Scientist: The target is a DUF5615 domain-containing protein from the PVC group: MKKVLIDECLPRRLIRDLHHYHVSTVPQRGWAGKKDSELLELASAEFDVFVTLDSNLAFQQNVSLLSLGIVVMHVKSSRYESLQPLIPSLVSTIENSVPGTVSDIG

The starting nanobody, numbered sequentially along its chain, is: QVQLQESGGGLVQAGGSLRLSCAASGRISSINWMGWYRQAPGKERELVATIYSNGVTLYADSVRGRFTIARDNAKNTVYLQMNSLNPEDTAVYYCNALLVSGDDDDWNDYWGQGTQVTVSS

In silico complex, binder last:
């Protein structure tokens, strides 16, 4: 069962849609406000997939060296209602995620 | 007024099979996913299987390879084929769905009343 970390910009309500995974949020882990490089290092130690809205994070970091797969959701708004249409794509992307890769949905 | 109605539960001997059905009725605009939970006496309710609107299926490790979830999109009905049943599968099985009713413009989850599955040794 994959361990999934949800970035702080994403609503906690999303956890229910990912109920087959072990899901944590950045705030739940006490990692809110950490620098991107530090966050990814912490996440790589404990998680298989990191879900975020921040496309710059994947561009600016050398993700290929991480044991973590990154999923970037492209939406006009971080509100749950804007994310819901992408949930089936998010699930299939998490299932197919490979360490050190960045996947884009939306 | 959306309702989920389970059927197909019952008593079966170990090694046997059952097929559960869950029909969603009422005014439904959209369905994101449908699935099944189960709860054995004295235990927490646990996730069994989910099917998403794009056809992706996910299973709890305890049922993988034995259970199959499928959906009849035309009838808003989901099925759970349960093979190779053992006494540890004995539980009340609940249908669960995330959907938008025609009377609502927001996503809500809905639960059925449950159907008993009893597997005798």
């Amino acid at each position: 069962m994959k361990k999934v970390l949800i970035d702080e910009c994403l609503p906690r309500r999303l956890i229910r849609d990912l109920h087959h995974y072990h899901v944590s949020t950045v705030p739940q882990r006490g990692w809110a406000g950490k620098k991107d490089s530090e966050l990814l290092e912490l996440a790589s130690a404990e998680f298989d997939v990191f879900v975020t809205l921040d496309s710059n994070l994947a561009f600016q970091q050398n993700v290929s060296l991480l044991s973590l797969g990154i999923v970037v959701m492209h939406v006009k708004s971080s509100r749950y209602e804007s994310l819901q249409p992408l949930i089936p794509s998010l699930v299939s992307t998490i299932e197919n995620s490979v360490p050190g890769t960045v996947s884009d949905i939306g | 007024q959306v309702q989920l109605q389970e059927s197909g539960g019952g008593l079966v001997q170990a090694g046997g099979s059952l097929r559960l059905s869950c029909a969603a009725s009422g005014r439904i605009s959209s369905i994101n996913w449908m699935g099944w939970y189960r709860q054995a006496p004295g235990k927490e309710r646990e996730l069994v299987a989910t099917i998403y609107s794009n056809g992706v299926t996910l299973y709890a490790d305890s049922v993988r390879g034995r259970f199959t979830i499928a959906r009849d999109n035309a009838k808003n009905t989901v099925y759970l084929q349960m093979n190779s049943l053992n006494p540890e599968d004995t539980a009340v099985y609940y249908c669960n769905a995330l959907l938008v009713s025609g009377d609502d413009d927001d996503w809500n989850d809905y639960w059925g009343q449950g159907t008993q599955v009893t597997v005798s040794s």

Colleague: All structures and outcomes here are computed, and none is measured experimentally.

Scientist: What do p.Leu58Phe in the nanobody's CDR2 and p.Trp107Phe in CDR3 do together?

Colleague: The mutant underperforms in silico. In the parent, meaning the best design so far, Leu58 lies against target His20, Tyr21, Val91 and Glu95, while Trp107 touches target Gln84 and hydrogen-bonds through its backbone to Arg13. The mutant cannot be placed reliably, so its contacts are unknown and neither mutation can be singled out.

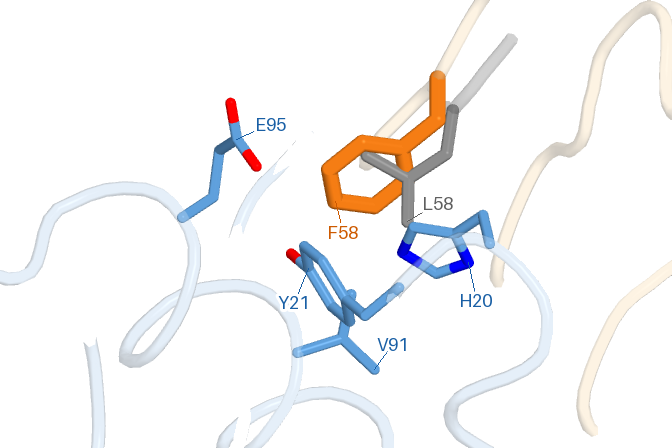
The p.Leu58Phe site, with the old side chain gray, the new one orange, and target His20, Tyr21, Val91 and Glu95 blue. Each close-up shows one of several predicted models, with close polar atoms joined by dashes; the description keeps to bonds found in a majority of the models.

Scientist: How about p.Asn54Asp with p.Leu58His, both in CDR2?

Colleague: Computed binding goes down sharply. Asn54 normally hydrogen-bonds to the backbone of target Pro88, and aspartate lacks the donor for that bond. Histidine also makes position 58 more polar. Either could matter, but there is no dependable complex to inspect.

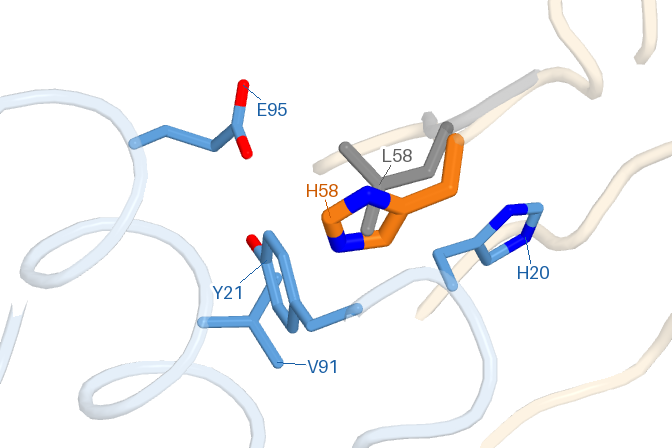
Mutation p.Leu58His, overlaid on the parent's pose beside target His20, Tyr21, Val91 and Glu95.

Scientist: And p.Tyr52Ser, p.Ser53Met, p.Val56Phe and p.Tyr59Gln across CDR2?

Colleague: That set is predicted to be strongly deleterious. The parent's Tyr52 covers target Ile87, Pro88 and Val91 and hydrogen-bonds to the Asp17 backbone. Val56 rests on target Ser92, while Ser53 and Tyr59 only graze the surface. Losing the Tyr52 ring is a plausible cause, though four residues change and the new arrangement is uncertain.

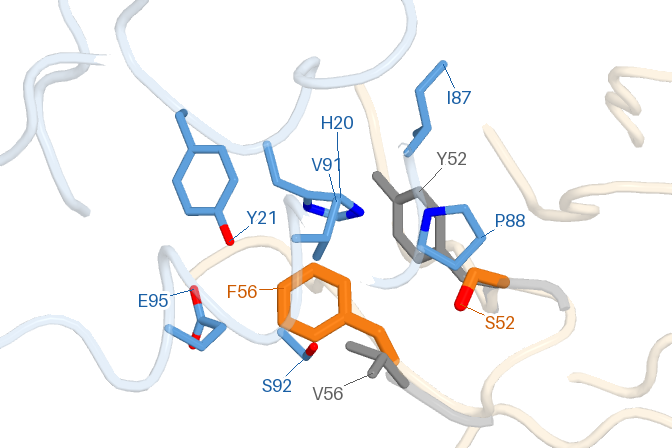
Mutations p.Tyr52Ser and p.Val56Phe, overlaid on the parent's pose near target Ile87, Pro88, Val91 and Ser92.

Scientist: What happens with p.Thr50Glu and p.Leu58Val?

Colleague: This mutant falls far below the parent in silico. Thr50 in CDR2 hydrogen-bonds to target His19 and His20. A longer, charged glutamate may not fit there, and valine has less reach than leucine, but no trustworthy pose confirms either idea.

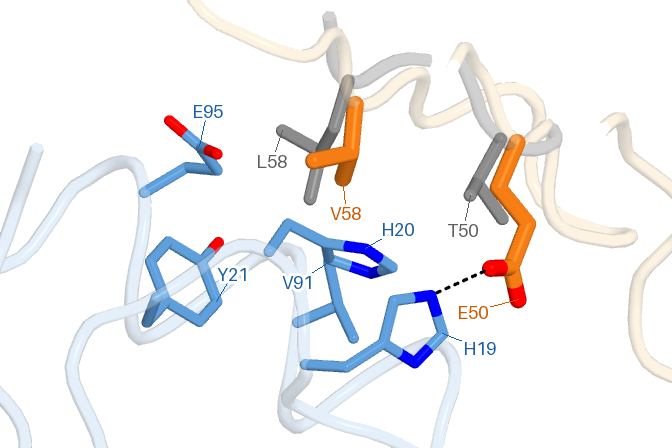
Mutations p.Thr50Glu and p.Leu58Val with target His19, His20, Tyr21, Val91 and Glu95.

Scientist: What if p.Leu58His comes with p.Asp109Arg in CDR3?

Colleague: Predicted binding drops steeply. Asp109 forms a salt bridge with target Arg16, so arginine would presumably turn attraction into repulsion. However, Leu58 is replaced too, and the mutant's placement is unresolved.

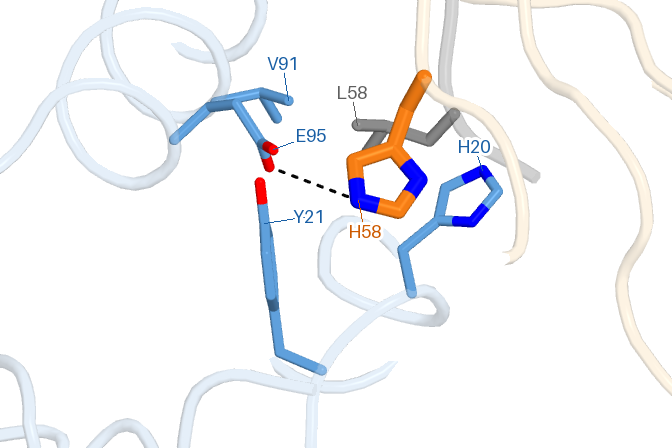
Mutation p.Leu58His among target His20, Tyr21, Val91 and Glu95.

Scientist: And p.Asn54Ser alone?

Colleague: It is predicted to be highly deleterious. Asn54 both leans on target Pro88 and bonds to its backbone. Serine is also polar but may be too short to do the same, and no clear binding mode emerges.

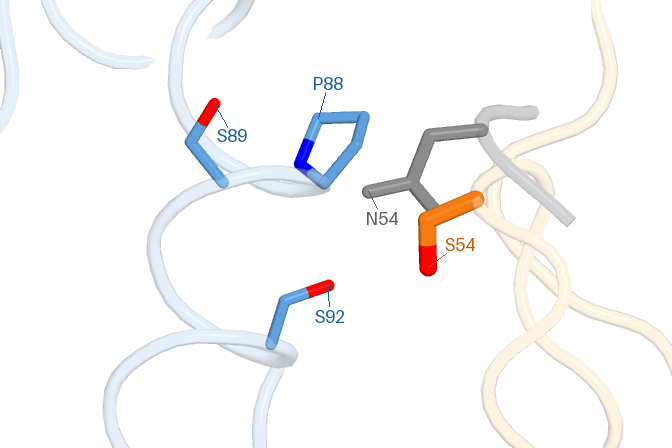
Mutation p.Asn54Ser beside target Pro88, Ser89 and Ser92.

Scientist: How does p.Val56Gln with p.Leu58Asn fare?

Colleague: It underperforms badly in silico. The aliphatic side chains that meet target Ser92 and the patch around Tyr21 both become polar amides. That probably costs nonpolar packing, although the new contacts cannot be read with confidence.

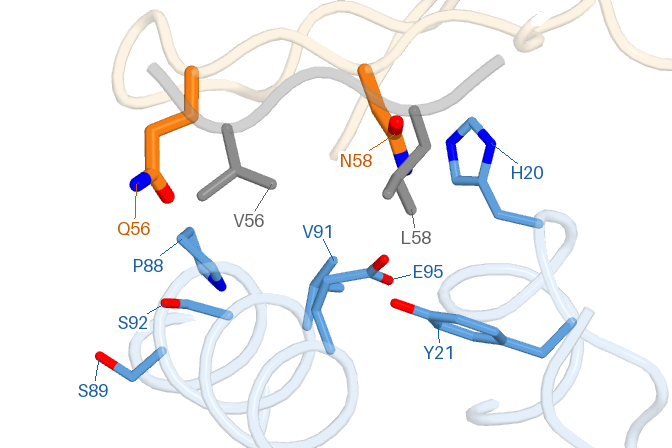
Mutations p.Val56Gln and p.Leu58Asn near target His20, Tyr21, Val91, Ser92 and Glu95.

Scientist: What about p.Asn32Leu in CDR1?

Colleague: Computed binding goes up greatly, and this mutant becomes the parent. Asn32 hydrogen-bonds to the backbone of target Gln84, whereas leucine settles against target Asp17, Ile87 and Pro88. Covering the nonpolar Ile87 and Pro88 seems worth more than the old bond. Nearby, Asn54 gains a hydrogen bond to target Ser92, while Tyr52 leaves target Ile87 and Thr50 loses its backbone bond to target His20. The nanobody's Asp106 also moves clear of the like-charged target Glu81.

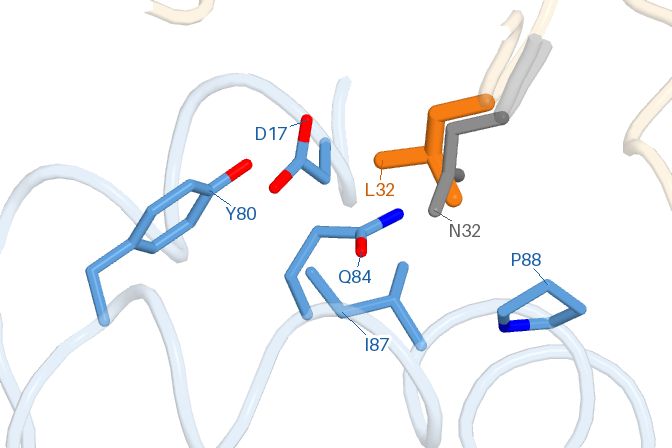
Mutation p.Asn32Leu with target Asp17, Tyr80, Gln84, Ile87 and Pro88.

Scientist: What does p.Trp107Pro do to that parent?

Colleague: The prediction is a large loss of binding. Proline touches target Tyr80 and Gln84 as tryptophan does here, so the local contacts do not explain it. The cost may be indirect: Leu32 comes away from target Ile87 and Pro88, and Asp106 approaches target Glu81 again, although Thr50 and Leu58 regain backbone bonds to target His20.

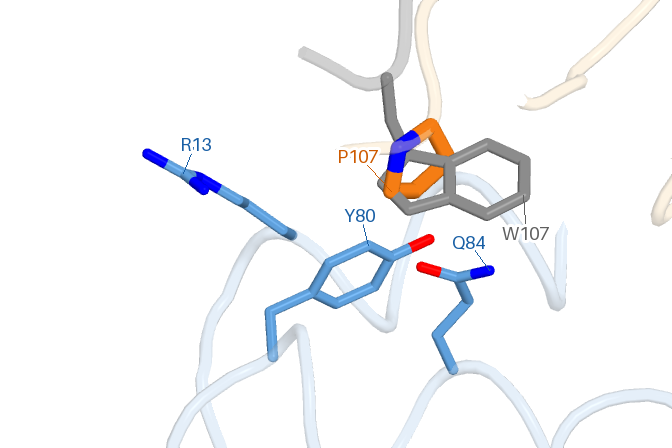
Mutation p.Trp107Pro beside target Arg13, Tyr80 and Gln84.

Scientist: And p.Leu58Lys?

Colleague: It greatly underperforms the parent in silico. Leu58 here sits against target His20, Tyr21 and Glu95. Lysine could in principle pair with that glutamate, but no reliable complex forms, suggesting that the site prefers compact nonpolar packing.

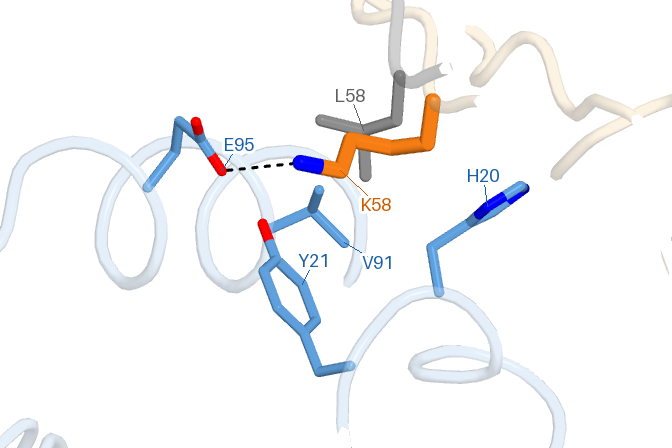
Mutation p.Leu58Lys near target His20, Tyr21, Val91 and Glu95.

Scientist: What of p.Leu58Ala with p.Asp109Glu?

Colleague: Computed binding goes far down. Alanine removes most of the side chain that meets target His20 and Tyr21, whereas Asp109 only brushes target Arg16 in this parent and glutamate keeps its charge. That makes alanine the likelier cause, though it is not isolated and the pose is uncertain.

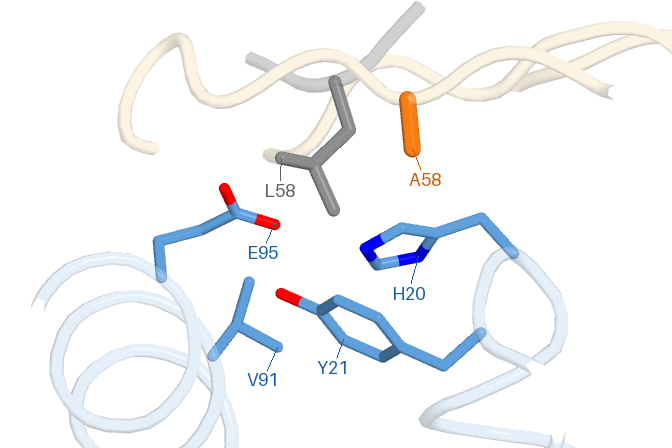
Mutation p.Leu58Ala with target His20, Tyr21, Val91 and Glu95.

Scientist: And p.Leu58Phe by itself?

Colleague: It is predicted to be severely deleterious. Leucine's fit against target His20, Tyr21 and Glu95 gives way to an ill-defined complex. Hydrophobicity alone is apparently insufficient, and a flat, larger ring may not suit the space.

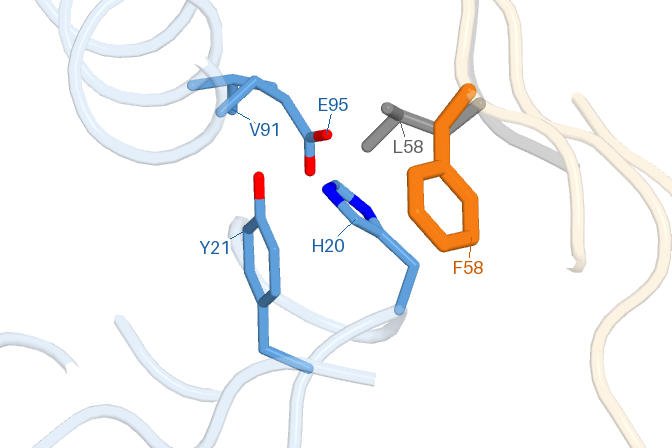
Mutation p.Leu58Phe beside target His20, Tyr21, Val91 and Glu95.

Scientist: Next door, what does p.Tyr59Phe do?

Colleague: It is predicted to be neutral, so the parent stays. Tyr59 hardly reaches target His20. Phenylalanine bonds to it through the backbone, and Val56 picks up target Val91, without net benefit. The hydroxyl appears dispensable.

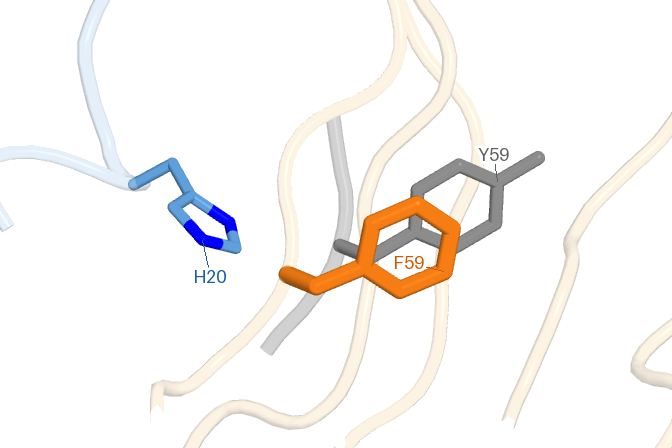
Mutation p.Tyr59Phe next to target His20.

Scientist: How about p.Ser53Met alone?

Colleague: Computed binding goes down. Serine skims target Pro88, while methionine finds no lasting partner, although Val56 again reaches target Val91. These small contact changes leave the loss unexplained.

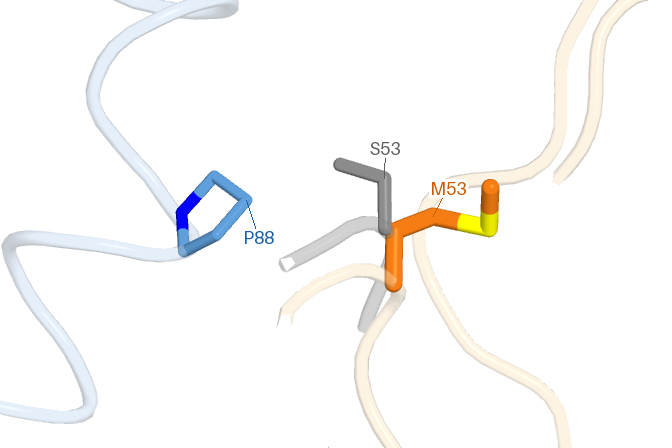
Mutation p.Ser53Met near target Pro88.

Scientist: What do p.Leu98Lys and p.Leu99Ile do in CDR3?

Colleague: The mutant outperforms the parent by a wide margin in silico and replaces it. Leu98 lies against the charged target residues Arg16 and Asp17, and lysine instead makes a salt bridge with Asp17. The nanobody's Trp33 and Tyr37 also gain contacts with target Arg16, and Thr50 recovers its backbone bond to target His20. Position 99 has no steady contact before or after, so lysine is the likelier contributor, though it is not tested alone.

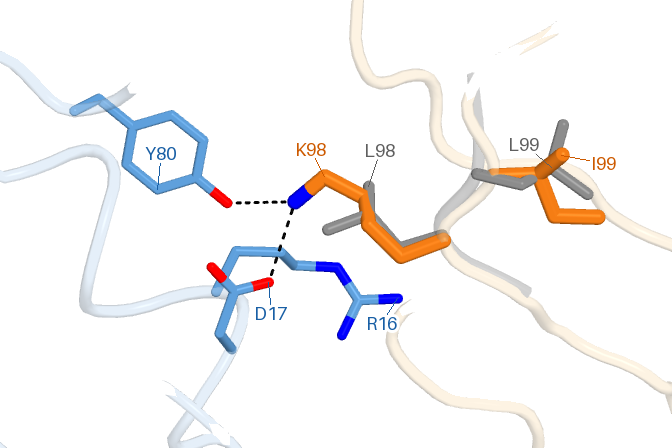
Mutations p.Leu98Lys and p.Leu99Ile with target Arg16, Asp17 and Tyr80.

Scientist: And p.Leu58Tyr with p.Asn96Thr?

Colleague: Predicted binding falls a long way. Leu58 here contacts target His20, Tyr21, Val91 and Glu95, but tyrosine keeps only His20. In CDR3, threonine drops the hydrogen bond from Asn96 to target Arg16, and framework Tyr37 loses its bond to that arginine too. Both sites may contribute.

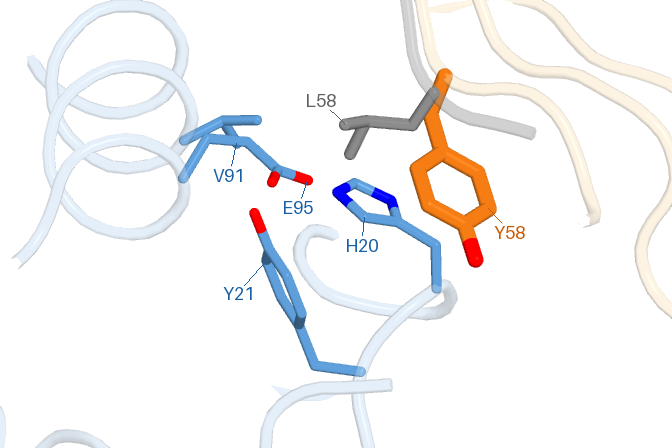
Mutation p.Leu58Tyr among target His20, Tyr21, Val91 and Glu95.

Scientist: What about p.Val100Ser, p.Asp105Pro, p.Trp107Pro and p.Asp109Glu, all in CDR3?

Colleague: Together they are predicted to be beneficial, and all are kept. Positions 100 and 105 make no steady target contact in either form. Pro107 preserves tryptophan's backbone bond to target Arg13 and its contacts with Tyr80 and Gln84, while Glu109 preserves the salt bridge to target Arg16. Tyr52 regains target Ile87, but Trp33 leaves target Arg16 and Lys98 nears the like-charged target Arg13.

These contacts do not clearly explain the gain. The prolines might stiffen the loop usefully, yet p.Trp107Pro alone is strongly deleterious in silico on an earlier parent, so its effect may depend on its neighbors.

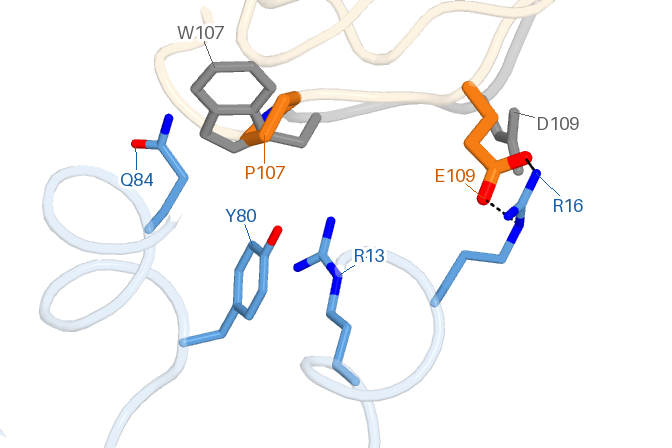
Mutations p.Trp107Pro and p.Asp109Glu with target Arg13, Arg16, Tyr80 and Gln84.

Scientist: Which design is best overall?

Colleague: That last mutant, which far outperforms the start in silico and has a confidently predicted interface: QVQLQESGGGLVQAGGSLRLSCAASGRISSILWMGWYRQAPGKERELVATIYSNGVTLYADSVRGRFTIARDNAKNTVYLQMNSLNPEDTAVYYCNAKISSGDDPDPNEYWGQGTQVTVSS

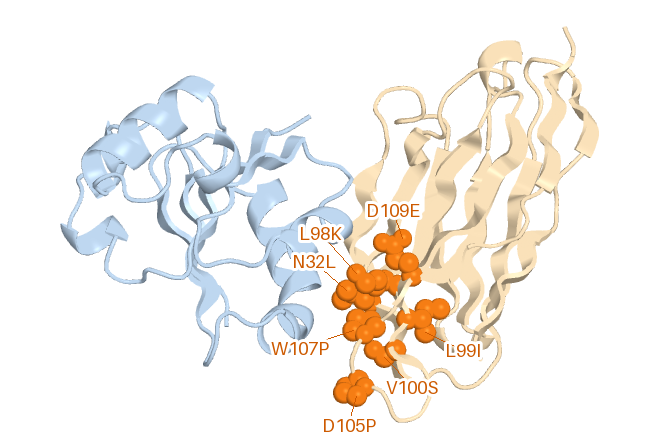
The whole final complex, with the target pale blue, the nanobody pale orange and side chains that differ from the start as orange spheres.

Scientist: So what does this target want from a binder?

Colleague: The predictions favor nonpolar cover for target Ile87, Pro88 and Val91, supplied by the nanobody's Leu32 and Tyr52. They also favor complementary charges in CDR3: Lys98 for target Asp17, Asp106 for target Arg13, and an acidic residue at 109 for target Arg16. The best design keeps hydrogen bonds from Thr50 to target His19 and His20, from Asn54 to target Pro88 and Ser92, and from Tyr37 and Asn96 to target Arg16.

At nanobody position 58 they favor leucine, since every mutant replacing it underperforms, though only lysine and phenylalanine are tested alone. They also argue against serine at 54, methionine at 53, and proline at 107 without accompanying CDR3 changes.